Substitutions in a minibinder against a bacterial UPF0175 family protein

The target is a bacterial UPF0175 family protein, modelled with this sequence: MQIVVEVPEQYLLDDTPATFAQRLKLYAALLMFQSGEISAGAACELAGVDRFTFLAECQRRGIPVINYPPEELREEVESLRRQRSSG

Starting minibinder: SPVFEKALKELRKAIAELEELADELTANFSEEEKAMVQIVYDATASDAEGLLRQVFNEYAGESPEETQAVLNLAVARAKESAESELRARAAELQ

The predicted pose of the binder on its target:
Amino acid sequence: MQIVVEVPEQYLLDDTPATFAQRLKLYAALLMFQSGEISAGAACELAGVDRFTFLAECQRRGIPVINYPPEELREEVESLRRQRSSG
Amino acid sequence: SPVFEKALKELRKAIAELEELADELTANFSEEEKAMVQIVYDATASDAEGLLRQVFNEYAGESPEETQAVLNLAVARAKESAESELRARAAELQ
Repeated sequence: MQIVVEVPEQYLLDDTPATFAQRLKLYAALLMFQSGEISAGAACELAGVDRFTFLAECQRRGIPVINYPPEELREEVESLRRQRSSG
Repeated sequence: SPVFEKALKELRKAIAELEELADELTANFSEEEKAMVQIVYDATASDAEGLLRQVFNEYAGESPEETQAVLNLAVARAKESAESELRARAAELQ
């Protein structure tokens, strides 16, 4: 699906419209991945970059590629303990 | 902290095993391809230690047993994620 957005020309800076669109998709993919909304594979697809490029960009920006929220880990530990208790 | 140091030791052992895996997966690759897989290894290894520190810092006031359990799971999950990424990236280059 194509999405049309209007961008004031002064904000393209050194980009062409094509390279600006690629940057928009990359930034969206990085933030959605960081928030856990999409996988790394889905982020690469959205950004139109290979996995190596995406991982390098994450590393450069300090975005963790291994992303396990501590609360989810705690919940999983508690779940495993309940299974042992009820077993 | 003895709990953290124990988990960190296990994680570093897992990271060393992942480095050996990366070498095995890329044994017949060009130097450029080996460098590409090395980026993956470096990123996942660095993030695994960061995860462990984040988990430990969040649980610093908890019992040692609870902290150890969460850290053990964090190590296991980081190893699984890093291994999966290494295998997928090496396969993509073939």

All structures and outcomes described here are model predictions, and none has been measured experimentally.

The L93T substitution, at the end of the binder's third helix, comes out behind the starting design in the prediction. Threonine is shorter and more polar than leucine, but neither sequence is placed reliably on the target, so contacts cannot explain the difference. The starting sequence remains the working design.

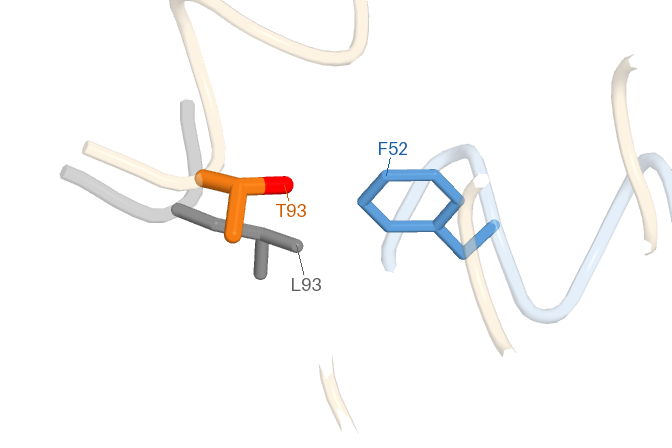
L93T near target Phe52, with the old side chain in gray, the new one in orange and the target in blue. Only one of the repeated predictions is pictured each time, with dashes for its possible hydrogen bonds; the discussion ignores those that don't recur across predictions.

With L51Y, in the second helix, the modelled interaction gets stronger. The binder now takes up a defined position, in which its Tyr51 lies against target Ile66 and Tyr68 and hydrogen-bonds to the backbone of Tyr68. This target loop offers both nonpolar side chains and accessible backbone, which probably suits an aromatic ring bearing a hydrogen-bond donor. The variant becomes the working design.

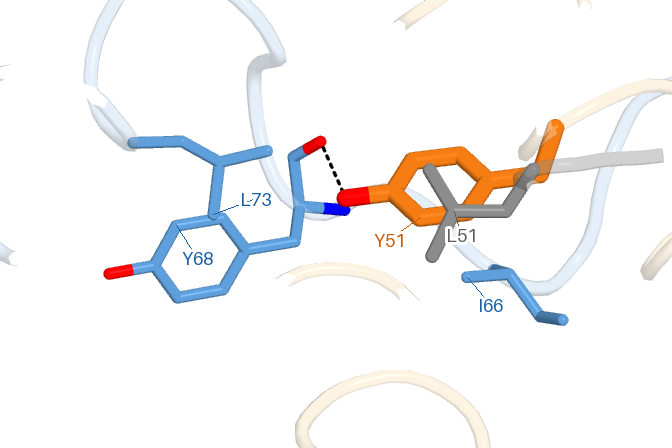
L51Y with target Ile66, Tyr68 and Leu73.

L93Y is predicted to weaken binding greatly. In the working design, Leu93 rests against target Phe52, whereas the tyrosine variant has no dependable binding geometry. Together with the earlier threonine result, this suggests that a nonpolar side chain of moderate size fits here, and leucine stays.

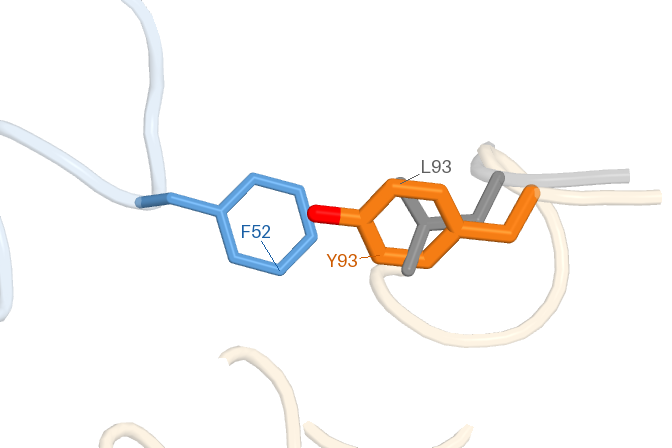
L93Y laid onto the earlier design's pose, beside target Phe52.

The modelled interface deteriorates sharply with R89K, in the third helix. Binder Arg89 contacts target Arg51 and Phe52, despite sharing a positive charge with Arg51, and the lysine variant cannot be positioned with confidence. Lysine may preserve the repulsion while giving up the flat guanidinium surface that partly offsets it. The substitution is dropped.

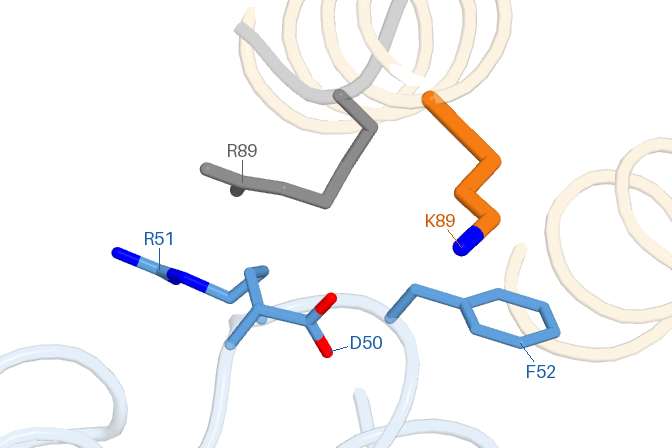
R89K with target Asp50, Arg51 and Phe52.

Y59F in the second helix and R89A in the third are together predicted to be tolerated, with little net change. Binder Phe59 still touches target Pro70 and Arg74 but lacks the hydrogen bonds that Tyr59 makes to the backbone of Pro70 and Glu71. Ala89 keeps contact with target Phe52 and removes the like charge beside target Arg51, which gains a salt bridge to binder Glu92. Meanwhile, binder Ile39 and Glu85 part from target Ala56 and Leu55, respectively. Gains and losses may cancel, and the working design is unchanged.

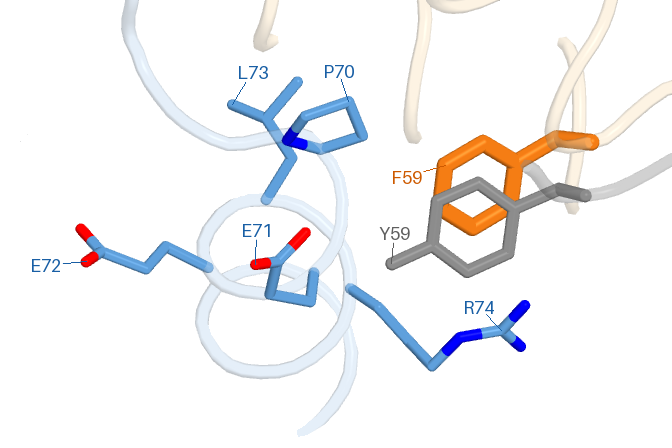
Y59F with target Pro70, Glu71, Glu72, Leu73 and Arg74.

A variant combining E62V and R89E comes out far behind in the prediction. Binder Glu62, in the loop between the second and third helices, forms a salt bridge with target Arg74 that valine cannot make. Glutamate at position 89 could in principle complement target Arg51, yet no reliable complex emerges. The two effects cannot be separated, and neither substitution is kept.

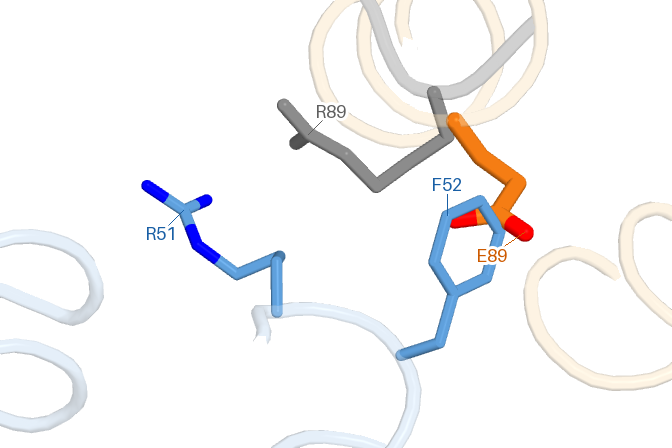
R89E superimposed on the earlier design's pose, with target Arg51 and Phe52.

A69Y, in the third helix, is predicted to be damaging. Binder Ala69 sits against target Val77, and with tyrosine in its place the binding geometry becomes uncertain. A close approach between helices may leave room for a methyl group but not a ring. Alanine is retained.

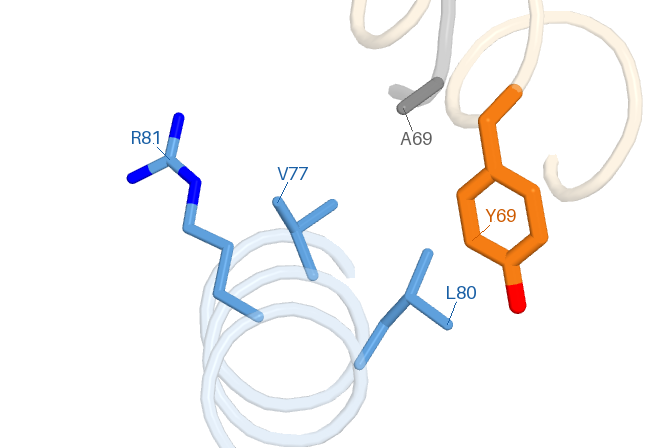
A69Y with target Val77, Leu80 and Arg81.

With E58Y, in the second helix, the modelled interface improves. Binder Glu58 touches target Pro70 but brings its negative charge close to target Glu71. Tyr58 lies against both residues, and binder Asp47 gains a contact with target Val65. Exchanging a repelled carboxylate for a neutral ring with a broad packing face plausibly accounts for the gain. Tyr58 joins the working design.

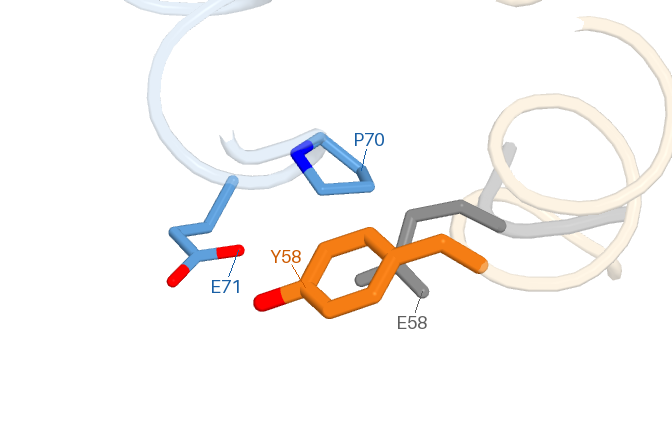
E58Y with target Pro70 and Glu71.

When M36Q and Y51W are made together in the second helix, the modelled interaction gets much weaker. Beforehand, binder Met36 contacts target Phe52, while Tyr51 engages target Ile66 and Tyr68. The variant has no trustworthy placement, so this comparison alone cannot show which site suffers. Both substitutions are set aside.

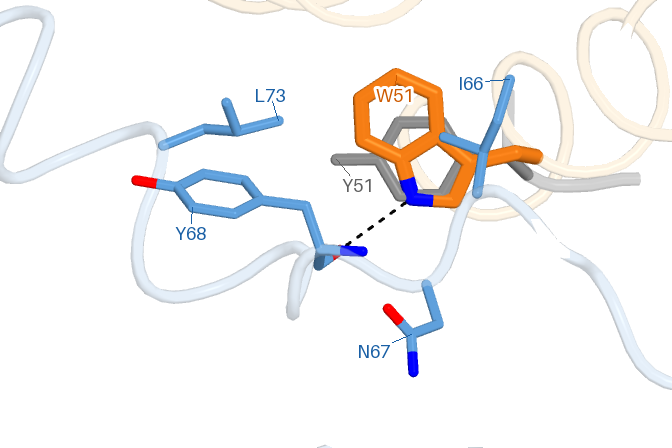
Y51W in the double variant, with target Ile66, Asn67, Tyr68 and Leu73.

The combination of V40L, D47V and E66V is predicted to be severely damaging. In the working design's second helix, Val40 meets target Phe52 and Leu55, and Asp47 lies against target Pro64 and Val65, hydrogen-bonding to the latter's backbone. Glu66, in the third helix, forms a salt bridge with target Arg81. Valine can supply neither polar interaction, and leucine may crowd position 40, but the variant's pose is too uncertain to distinguish these possibilities. It is not carried forward.

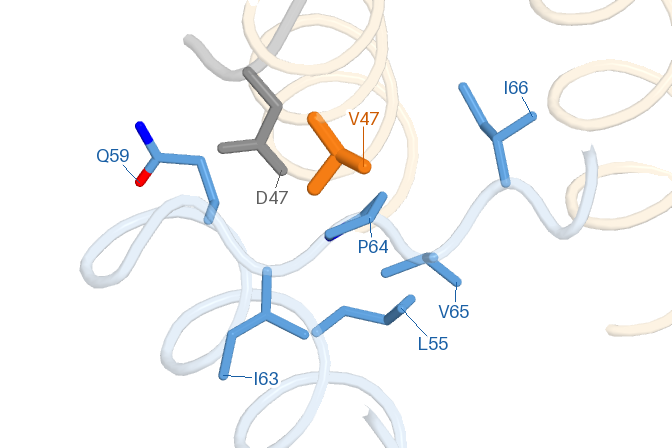
D47V with target Leu55, Gln59 and Ile63 through Ile66.

Y51W on its own comes out about level with the working design in the prediction. Binder Trp51 preserves the contacts with target Ile66 and Tyr68, including the backbone hydrogen bond, and also reaches Asn67. Elsewhere, binder Asp47 loses its hold on target Val65, and binder Gln54 leaves target Pro70. Tryptophan, another aromatic donor, appears able to stand in for tyrosine, which points to M36Q, alone or in combination, as the liability in the earlier pair. The working design keeps Tyr51.

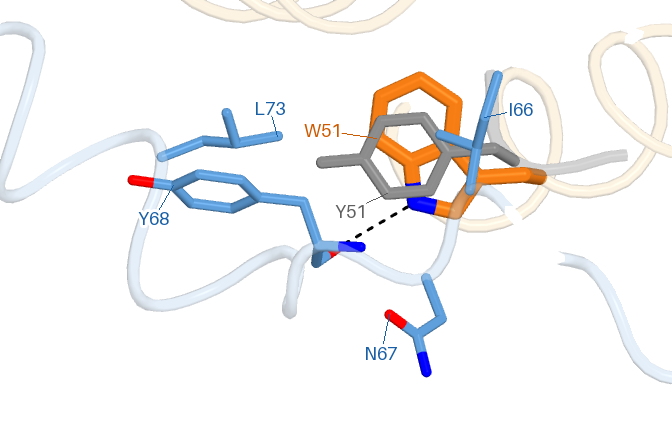
Y51W as a single substitution, with target Ile66, Asn67, Tyr68 and Leu73.

A74T, E85Y and R89W, all in the third helix, are jointly predicted to weaken binding substantially. Binder Ala74 only grazes target Leu73, Glu85 forms a salt bridge with target Arg51 and touches Leu55, and Arg89 lies against target Arg51 and Phe52. No well-defined complex is obtained for the variant. Removing a salt bridge while adding two bulky rings a helical turn apart is a possible cause, although no substitution is isolated. None is adopted.

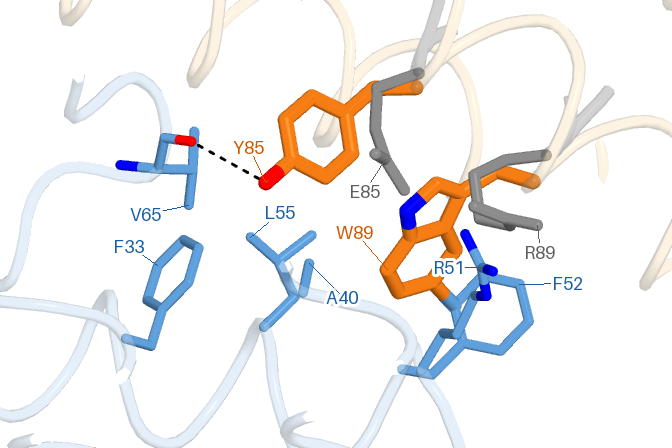
R89W and E85Y with target Phe33, Ala40, Arg51, Phe52, Leu55 and Val65.

A variant combining A43V and R89G comes out far ahead in the prediction. In the binder's second helix, Ala43 contacts target Leu55 and Gln59, whereas Val43 contacts Gln59 and Val65. Gly89 merely brushes target Arg51 and Phe52, and binder Ala88 and Glu92 now settle against Arg51. Binder Ser81 also gains target Ile66, while binder Ile39, Asp47 and Glu85 lose packing against target Ala56, Val65 and Leu55, respectively. Added nonpolar surface at position 43 and relief of repulsion at 89 may both contribute, though the earlier pair containing R89A removes the same charge without net benefit. Both substitutions enter the working design.

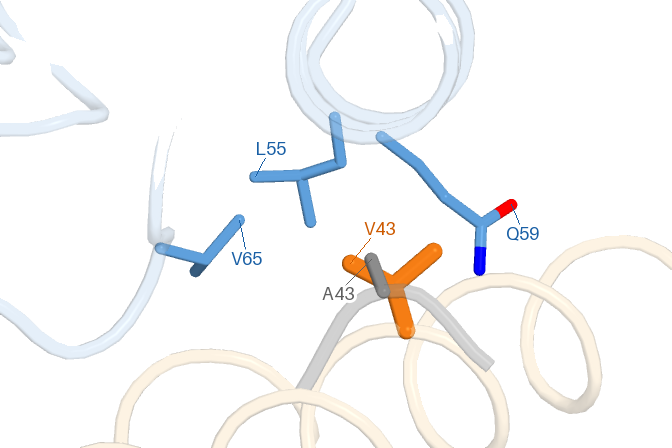
A43V with target Leu55, Gln59 and Val65.

Y58F leaves the modelled interaction essentially unchanged. Binder Phe58 covers target Pro70 and Glu71 as tyrosine does, although binder Ser81 slips away from target Ile66. The ring therefore seems to matter more than the hydroxyl at this position. Tyr58 stays in place.

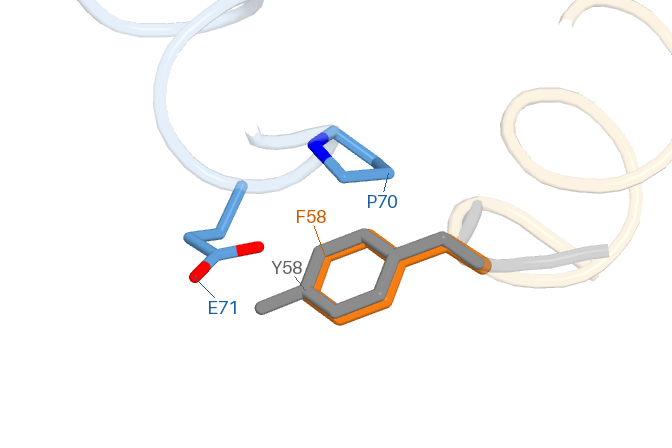
Y58F with target Pro70 and Glu71.

With D42P, in the second helix, the modelled interface deteriorates markedly. Binder Asp42 makes only marginal contact with target Gln59, and Pro42 has no consistent target partner. Other contacts shift: binder Val40 loses target Leu55, and binder Ala78 and Ser81 lose target Ile66, while binder Val37, Asp47 and Glu85 gain packing against target Phe52, Val65 and Arg51, respectively. Proline lacks the amide hydrogen needed for helical hydrogen bonding, so it may distort a helix that carries much of the interface. Asp42 is retained.

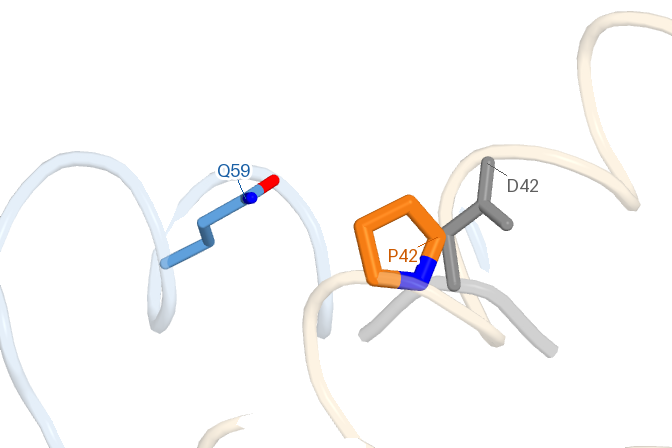
D42P with target Gln59.

Together, V40N, E62D and E92R make the modelled interaction far weaker. In the working design, Val40 lies against target Phe52 and Leu55, Glu62 pairs with target Arg74, and Glu92 both touches and forms a salt bridge with target Arg51. The variant finds no reliable position. Asparagine brings a polar amide to a nonpolar patch, aspartate has less reach than glutamate, and arginine replaces an attractive charge with a repulsive one. Any of these could contribute, and all are discarded.

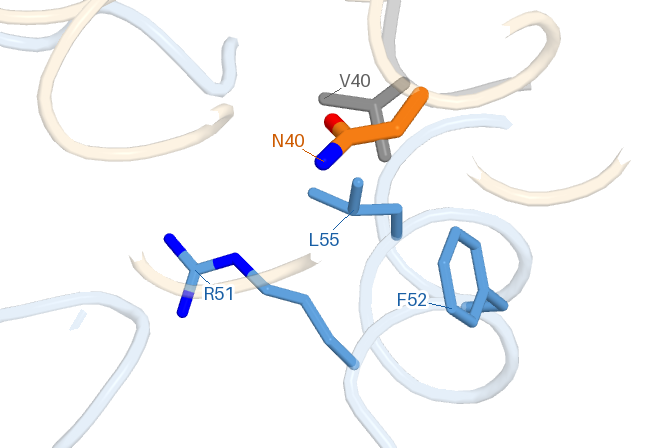
V40N with target Arg51, Phe52 and Leu55.

The combination of M36K, S81Q and A88K is predicted to be advantageous. In the binder's third helix, Ser81 touches only target Ile66, whereas the longer Gln81 also reaches Tyr68 and hydrogen-bonds to Asn67 and to the backbone of Asn67 and Tyr68. Binder Lys36 and Lys88 maintain the existing contacts with target Phe52 and Arg51, respectively, perhaps through their aliphatic stems. Target Ile66 gains binder Thr44 as a partner and loses Ala78. The glutamine's hydrogen bonds are a plausible source of the gain, but its effect is not separated from those of the lysines. All three substitutions are kept.

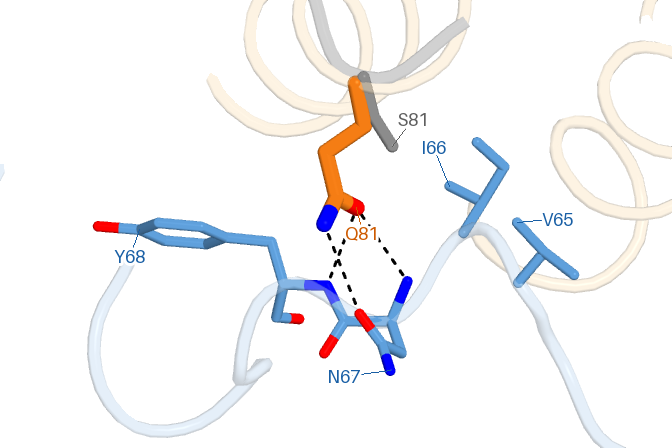
S81Q with target Val65, Ile66, Asn67 and Tyr68.

The best design overall carries M36K, A43V, L51Y, E58Y, S81Q, A88K and R89G. It comes out far ahead of the starting design in the prediction, and its interface is modelled with confidence.

Its sequence is: SPVFEKALKELRKAIAELEELADELTANFSEEEKAKVQIVYDVTASDAEGYLRQVFNYYAGESPEETQAVLNLAVARAKEQAESELRKGAAELQ

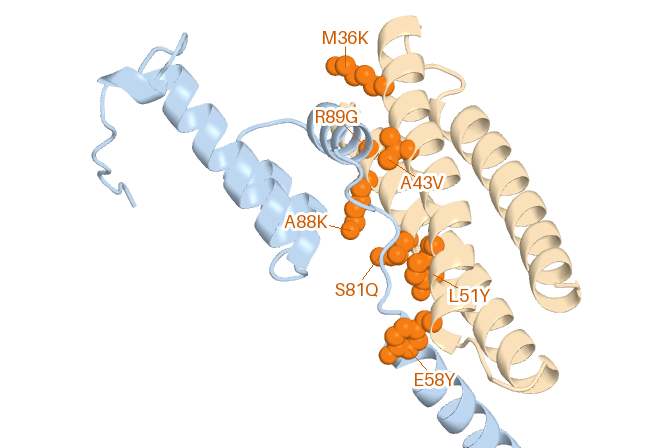
The whole final complex, with the target in pale blue, the binder in pale orange and side chains that differ from the start as orange spheres.

The predictions favor a binder whose second and third helices engage the target loop from Pro64 to Tyr68 through both packing and backbone hydrogen bonds. Binder position 51 is best served by an aromatic donor, tyrosine or tryptophan, accompanied in the best design by Asp47 and Gln81. Beside target Pro70 and Glu71, a neutral ring at binder position 58 is preferred to glutamate, with a second ring at 59. Nonpolar side chains of modest size cover the flanks: binder Val40, Val43 and Leu93 meet the patch formed by target Phe52, Leu55 and Val65, while binder Ala69, Val70 and Leu73 meet target Leu73 and Val77.

The favored charges complement the target, with binder Glu62 facing Arg74, Glu66 facing Arg81, Glu85 and Glu92 facing Arg51, and Arg77 facing Glu76, although no variant tests one of these salt bridges alone. Small residues are accommodated at binder position 89, on the evidence of paired substitutions. The predictions disfavor lysine at 89, tyrosine at 69, threonine or tyrosine at 93, proline at 42 and probably glutamine at 36, as well as combinations that disturb the glutamates facing the target's arginines.